Engineer: The surface to cover on this streptococcal DUF1307 domain-containing protein spans strands, helices and loops, mixing hydrophobic side chains with polar, often acidic, ones.

The target sequence is: MKKIFLSLLMLTSLFMTSCSQKETNTKPDSTSSQADVIKVDQVVTETYQYQEDLDGQVKTMTETITYQGEQFLSLDLLIEEPLDEETQAILAEQDFANIKDEIIRQIESDSSFSKLKSLKGVTTNLDLRDDYVFVVRVVIDMQVVDFDQLLQVPGLPETFADFKVLKPQDYIISLIAQGATQLKE

The starting 68-residue minibinder is: QRRRAFMSYFAFFFAVFLRVAERKLKRKKKKERSDDGKPNEKKDKTDRFERIVRIFLVFAFAFRRRFK

Co-folded model of the target and the binder:
């Protein structure tokens, strides 16, 4: 709590310092033009995290959302799924590098996942970490991806369909309502 | 029913893991019906397939638990 409160105070102090620095800034034309003629929404990047503790295993989903005004620019989804002890024991009996490659290859050969991975503007990464956490990362460039093709991926969440019309602010409210917290940095 | 973004992401990967597990089980059944290979090599490959199937079923169950 004190760390979060101190961060807010530091940001407030930086705003006052920025106002003083603006007073001494000798490049008024660019800043004046933007302030006086056209108000341009800033590109904002924010990170939200949901965690669930099941029997001492913490499942984590982290979403980094980049937006400008009411337009989504990108969605970066990171899932971290720790394996249970029984599954870890099975993996410990294997050549880990070989079994990891086999697991990833099988997932990537799934027709729905393969379709998702093939789309322009979609980047996927799969990993099985040495500490037995399965990691999935999906990054969607909302400015590049063809939403009609995205919605044709079998079994893909309906939430992606909503990104055509959903405001970033309303999506963020829904994440917080589901129990996500905003991460600083 | 209340729809959640996190539940939707879990549902997609549940389906992926389940399909992979089912495909492996199908290939094991077909292989056992027509297998004439060496006993030790056959058993080792069968045991590896069974363990891989178990891994995907565990993933599917982990993702499924959020829907109840």
């Amino acid at each position: 709590m004190k760390k979060i409160f101190l961060s807010l105070l530091m940001l407030t102090s930086l705003f006052m310092t920025s106002c003083s620095q603006k007073e001494t800034n000798t490049k008024p034309d660019s800043t004046s033009s933007q302030a006086d003629v056209i108000k341009v929404d800033q590109v904002v990047t924010e990170t939200y995290q949901y965690q669930e503790d099941l029997d001492g295993q913490v499942k984590t989903m982290t979403e980094t959302i980049t937006y400008q005004g009411e337009q989504f620019l990108s969605l970066d989804l990171l899932i971290e799924e720790p394996l249970d002890e029984e599954t870890q024991a099975i993996l410990a009996e294997q050549d880990f590098a070989n079994i990891k490659d086999e697991i990833i290859r099988q997932i990537e050969s799934d027709s729905s996942f393969s379709k998702l991975k093939s789309l322009k503007g979609v980047t996927t990464n799969l990993d099985l970490r040495d500490d037995y956490v399965f990691v999935v990362r999906v990054v969607i460039d909302m400015q590049v991806v063809d939403f009609d093709q995205l919605l044709q991926v079998p079994g893909l969440p309906e939430t992606f369909a909503d990104f055509k019309v959903l405001k970033p602010q309303d999506y963020i409210i829904s994440l917080i309502a589901q129990g996500a917290t905003q991460l600083k940095e | 029913q209340r729809r959640r973004a996190f539940m939707s992401y879990f549902a997609f990967f549940f389906a992926v893991f389940l399909r992979v597990a089912e495909r492996k089980l199908k290939r094991k059944k077909k292989k056992e019906r027509s297998d004439d290979g060496k006993p030790n090599e056959k058993k080792d490959k069968t045991d590896r397939f069974e363990r891989i199937v178990r891994i995907f079923l565990v993933f599917a169950f982990a993702f499924r638990r959020r829907f109840k």

Analyst: Every structure and effect here comes from computational prediction, and none is confirmed by experiment.

Engineer: What does the first step, S8Q+R65E, do for the binder?

Analyst: It is predicted to weaken binding, so the start remains the parent. It lengthens a polar side chain in helix 1 and reverses a charge in helix 2, but neither design docks reliably enough for contacts to explain why.

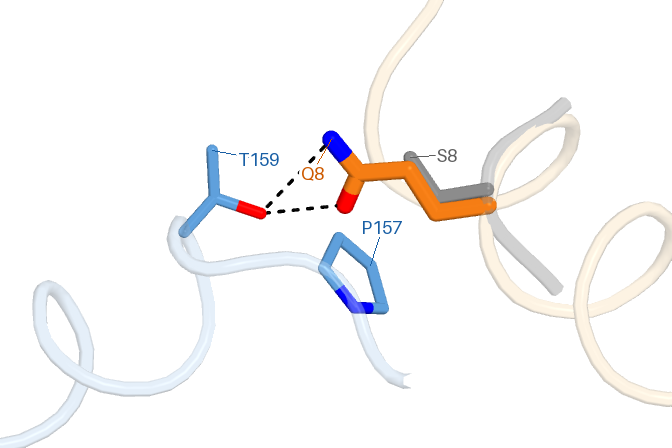
Binder S8Q near target P157 and T159, with the old side chain gray, the new one orange and target residues blue. In every panel, a dashed line is a polar contact in that particular model; the discussion ignores those that don't recur across predictions.

Engineer: And R19K+K24V+R51A?

Analyst: Predicted binding is about the same, and the parent stays. Removing a positive charge from each helix leaves the binder's placement uncertain.

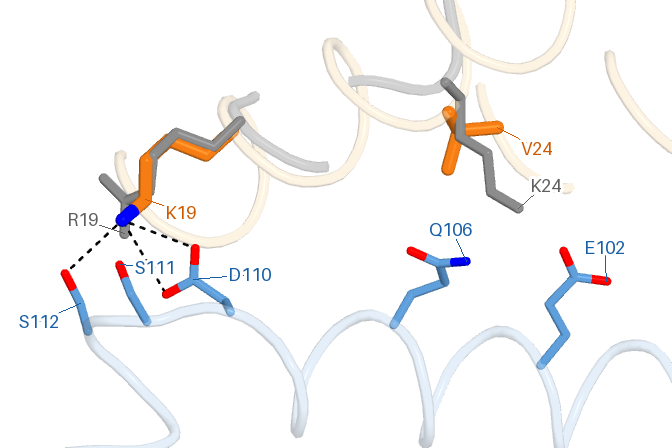
R19K+K24V near target E102, Q106, D110 and S112.

Engineer: What about K24L+R66H?

Analyst: The pair is predicted to strengthen binding and becomes the parent. A credible pose emerges: in helix 1, L24 rests against target Q106, while in helix 2, H66 hydrogen-bonds to target E52 and E81 and touches target K59. Either substitution could be responsible.

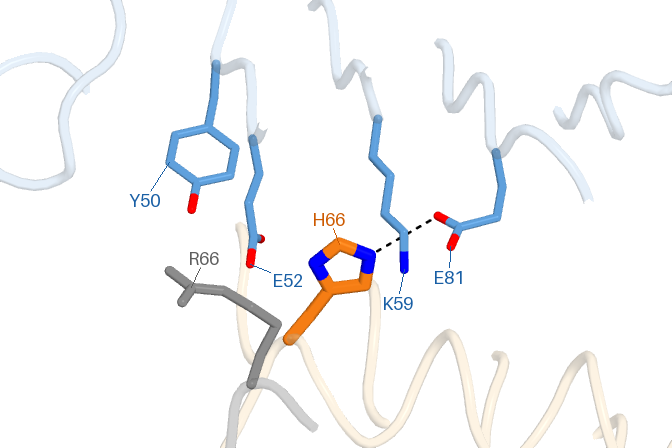
R66H near target E52, K59 and E81.

Engineer: How does R4T+R51A fare?

Analyst: It is predicted to strengthen binding, and both substitutions carry forward. Near the binder's N-terminus, R4 only grazes target Q178, whereas threonine packs and hydrogen-bonds there. In helix 2, A51 gives up a salt bridge to target E93 and most contact with target I90. The new hydrogen bond may outweigh those losses, but its effect is not isolated.

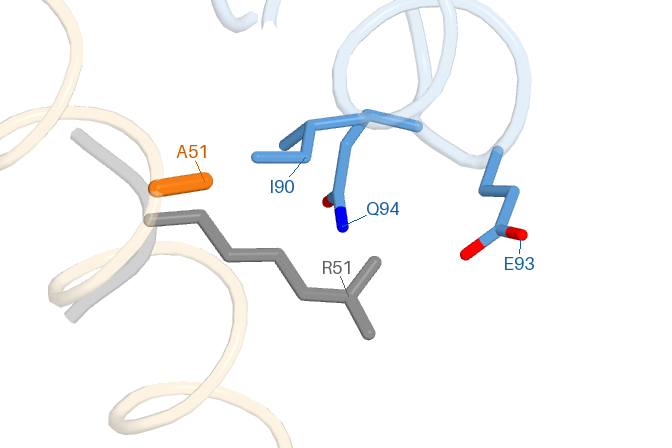
R51A near target I90, E93 and Q94.

Engineer: What comes of A5F+S8Q+F10Y, all in helix 1?

Analyst: Together they are predicted to strengthen binding, giving a new parent. Where A5 touches target L77, the larger F5 reaches target T159, Y171, S174 and Q178. Binder Q8 keeps target P157 but loses a hydrogen bond to T159, and binder Y10 keeps target M61 but loses I79. The credit belongs to the set.

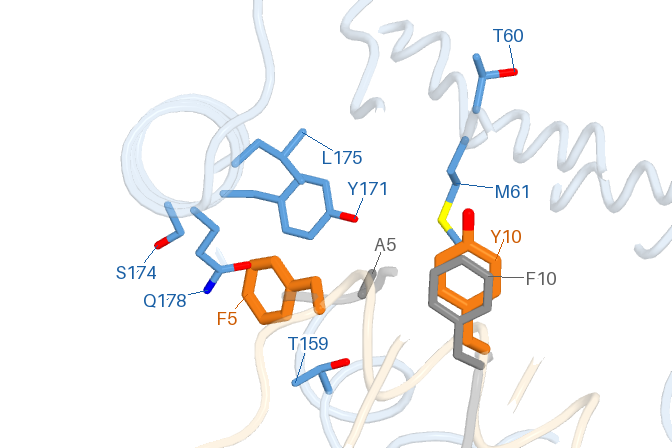
A5F+F10Y near target M61, Y171 and Q178, with the old binder laid onto the new pose.

Engineer: And A11E+L24V?

Analyst: This step is predicted to weaken binding and is dropped. Binder position 11 makes no lasting contact either way, and V24 still meets target Q106. The cost may be indirect, since binder I55 and F63 lose target I99 and F134, respectively.

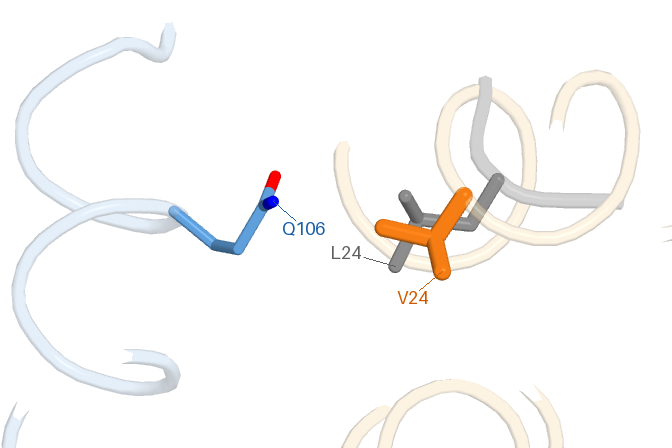
L24V beside target Q106.

Engineer: What happens with F12T+F17I?

Analyst: Binding is predicted to weaken, so the parent stands. In helix 1, F12 nestles among target S112, L116, V153, G155 and L156. Threonine trades that for target P157 and a hydrogen bond to the G155 backbone. Binder I17 keeps target I107 but loses F134. The smaller side chains probably underfill this largely nonpolar surface.

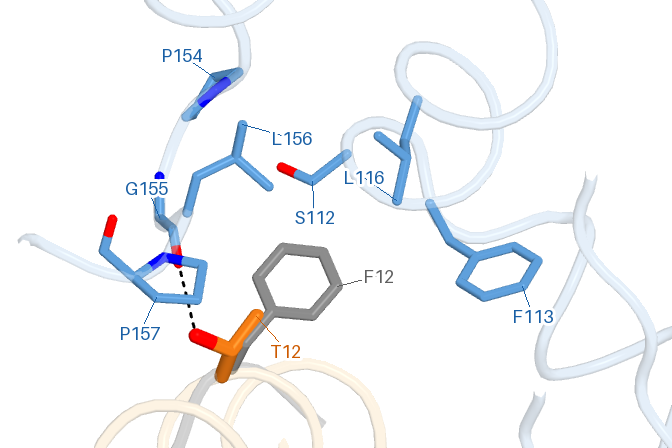
F12T near target S112, L116, G155 and P157.

Engineer: How about Y10L+R48A+F59I?

Analyst: It is predicted to weaken binding greatly and is discarded. Binder L10 still meets target M61, binder I59 still meets target L83 and F134, and binder position 48 stays marginal. Binder F5 loses target S174 and Q178, but the contacts do not clearly explain so large a drop.

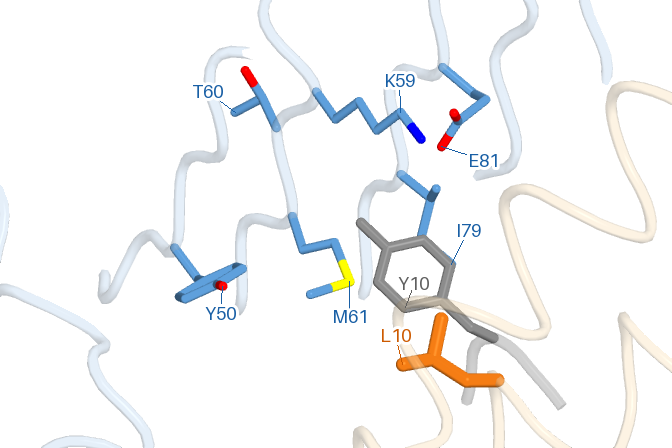
Y10L near target M61, I79 and E81.

Engineer: What does F5A+I52V do?

Analyst: Predicted binding is essentially unchanged, and the parent is retained. Binder A5 keeps target Y171 and a backbone hydrogen bond to Q178, but loses the ring's other packing. In helix 2, V52 meets target I99 and E102 as isoleucine does. This suggests that the F5 ring is dispensable despite its broad contact.

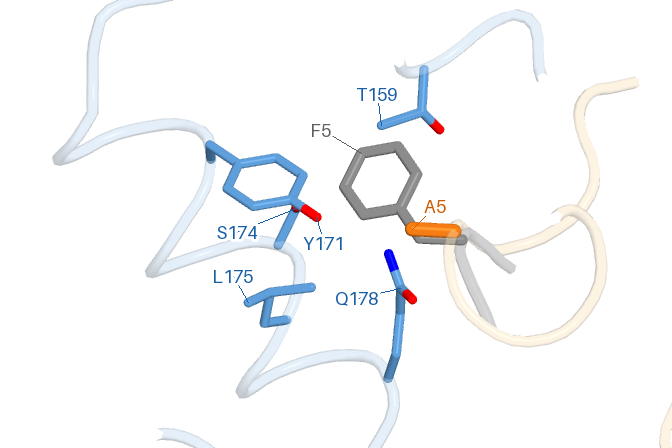
F5A near target T159, Y171, S174 and Q178.

Engineer: And K45M+R54Q?

Analyst: The pair is predicted to leave binding about level and is not adopted. Binder loop position 45 stays off the target. In helix 2, Q54 keeps target I90 but lacks arginine's salt bridge to target E86, so that bridge may contribute little.

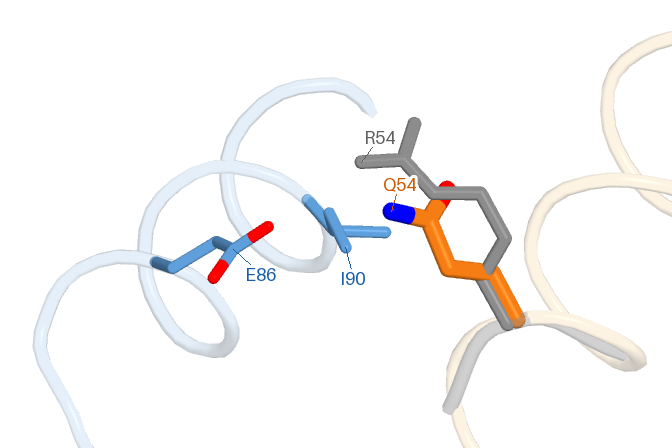
R54Q near target E86 and I90.

Engineer: What follows from T46I+H66N?

Analyst: It is predicted to weaken binding, so neither is kept. Binder loop position 46 has no stable contact before or after. N66 hydrogen-bonds to target K59 but loses histidine's bonds to target E52 and E81. Bridging those acidic strand residues plausibly anchors the end of helix 2.

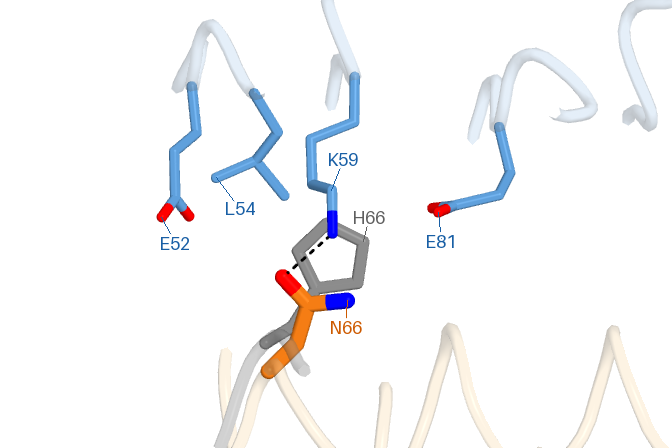
H66N near target E52, K59 and E81.

Engineer: How does F6Y+F56Y turn out?

Analyst: It is predicted to weaken binding sharply, and the parent stays. Binder Y6 keeps phenylalanine's target neighbors, Y50, M61, L175, Q178 and A180. Binder Y56 gains a hydrogen bond to the target I103 backbone but loses target Q106, while binder I55 loses target I90 and I99. Hydroxyls need room and are costly to bury, which may disfavor them at either site.

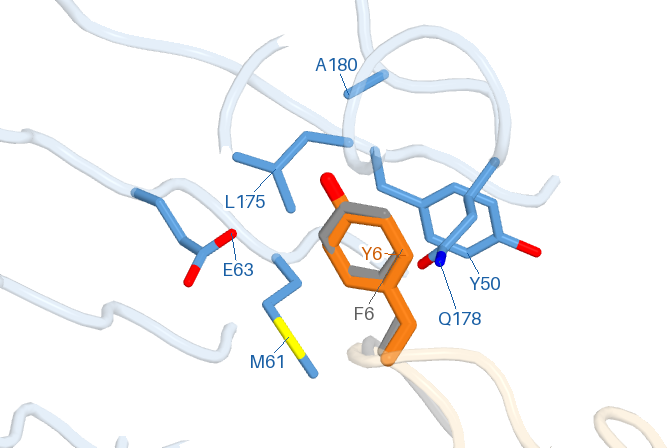
F6Y near target Y50, M61, L175 and A180.

Engineer: What about F56L+R65F, both in helix 2?

Analyst: Binding is predicted to weaken greatly, and both are dropped. F56 spans target I103, Q106 and I107, whereas leucine reaches only I107. F65 gives up arginine's packing against target L54 and salt bridge to target D55. Lost hydrophobic coverage and lost charge pairing may both matter.

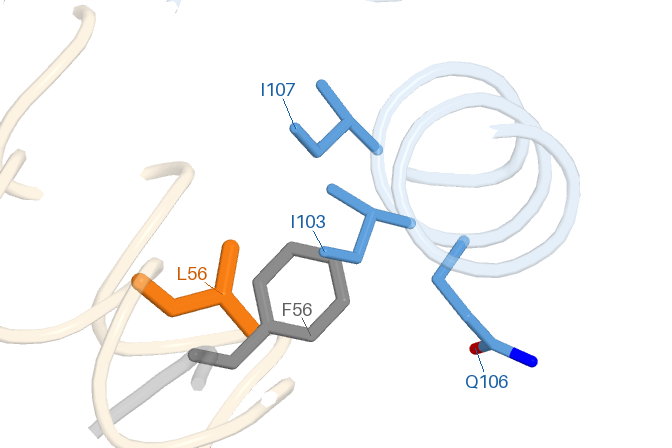
F56L near target I103, Q106 and I107.

Engineer: And Y10E+V16M+F17M?

Analyst: This step is predicted to weaken binding severely and is set aside. Binder E10 loses target M61 and sits near target E81, where like charges probably repel. Binder M16 gains target I107 as M17 loses it, and binder F6 and F13 also shed packing, so charge may be only part of the cause.

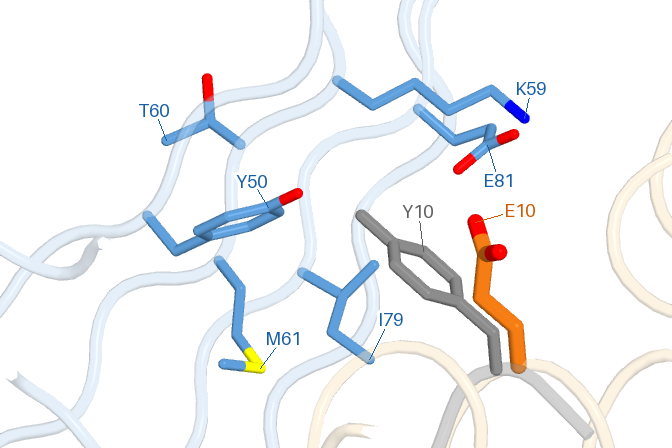
Y10E near target M61, I79 and E81.

Engineer: What is the effect of Y9E+Y10T+F12M?

Analyst: It is predicted to weaken binding greatly, leaving the parent in place. Binder E9 keeps tyrosine's hydrogen bond to target Y171, but loses target M61, P157 and F160 and brings negative charge beside target E63. Binder T10 only brushes target M61, and binder M12 loses target S112 and V153. Repulsion likely compounds the loss of aromatic packing.

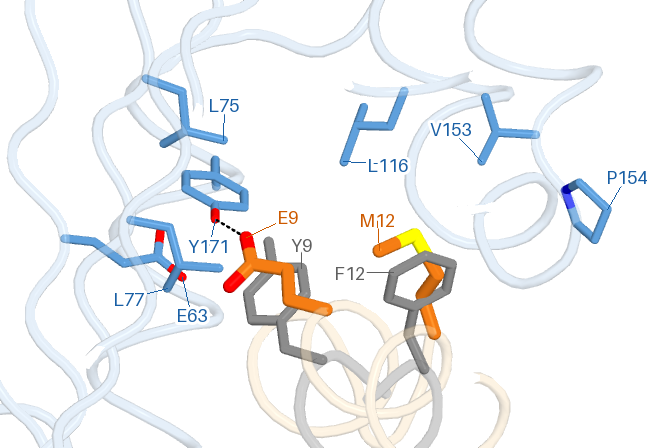
Y9E+F12M near target E63, L116, V153 and Y171.

Engineer: How about R23N+R65F?

Analyst: The pair is predicted to weaken binding and is not kept. In helix 1, N23 loses arginine's hydrogen bond to target S109. Binder F65 again forfeits target L54 and D55, merely skimming target E52. Both arginines appear to make useful polar contacts, though their shares cannot be separated.

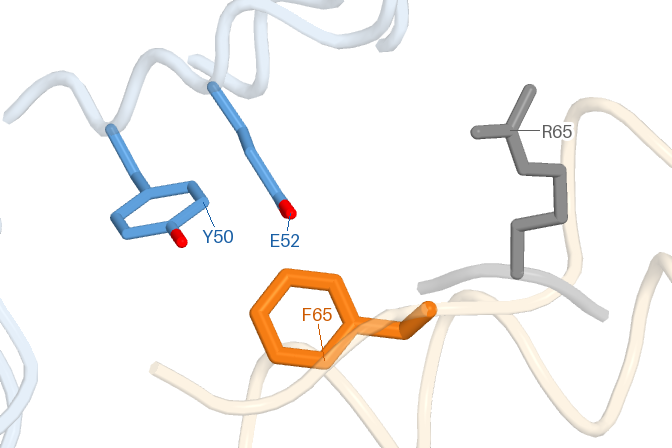
R65F near target Y50 and E52, with the old binder laid onto the new pose.

Engineer: What does R48P+F63A give?

Analyst: It is predicted to weaken binding sharply and is discarded. Binder F63 covers target I79, E81 and F134, which alanine cannot reach. Binder position 48 remains peripheral, but proline could disturb helix 2, where I55 and H66 also lose contacts.

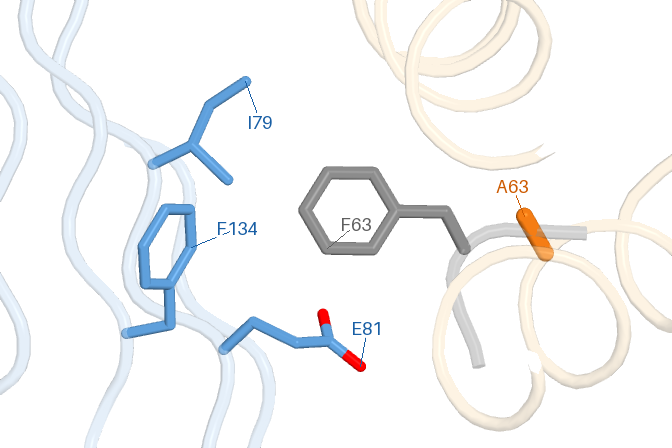
F63A near target I79, E81 and F134.

Engineer: Which design comes out best overall?

Analyst: The parent from the fifth step, carrying R4T+A5F+S8Q+F10Y+K24L+R51A+R66H. It is predicted to bind far more strongly than the start, with a confidently modelled interface.

Its sequence is: QRRTFFMQYYAFFFAVFLRVAERLLKRKKKKERSDDGKPNEKKDKTDRFEAIVRIFLVFAFAFRRHFK

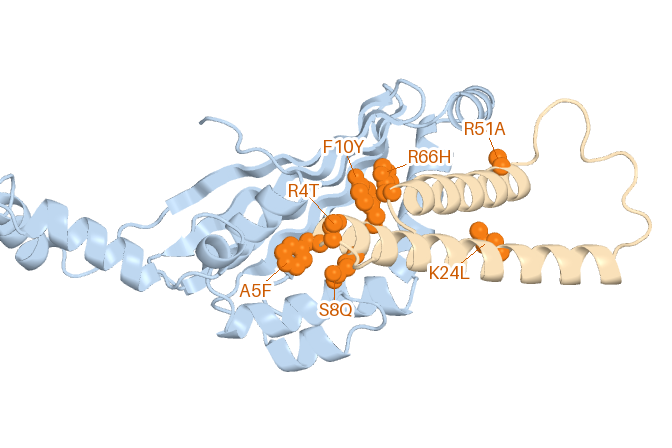
The whole final complex, with the target pale blue, the binder pale orange and side chains that differ from the start as orange spheres.

Engineer: So what does this target want from a binder?

Analyst: The predictions favor two helices with a broad aromatic face, though grouped substitutions make each position's role an inference. In helix 1, they favor F6 against target Y50 and L175, Y9 and Y10 over target M61, F12 beside target L116, and F17 against target I107 and F134. In helix 2, they favor I55 and F56 around target I103, with F59 and F63 near target F134.

At the edges, they favor polar partners: binder H66 for target E52 and E81, binder R65 for target D55, and possibly binder R23 for target S109. Binder positions 5, 45, 52 and 54 appear more tolerant. The predictions disfavor shrinking the central rings, adding hydroxyls at binder positions 6 and 56 together, and placing acids at binder positions 9 and 10, beside target E63 and E81.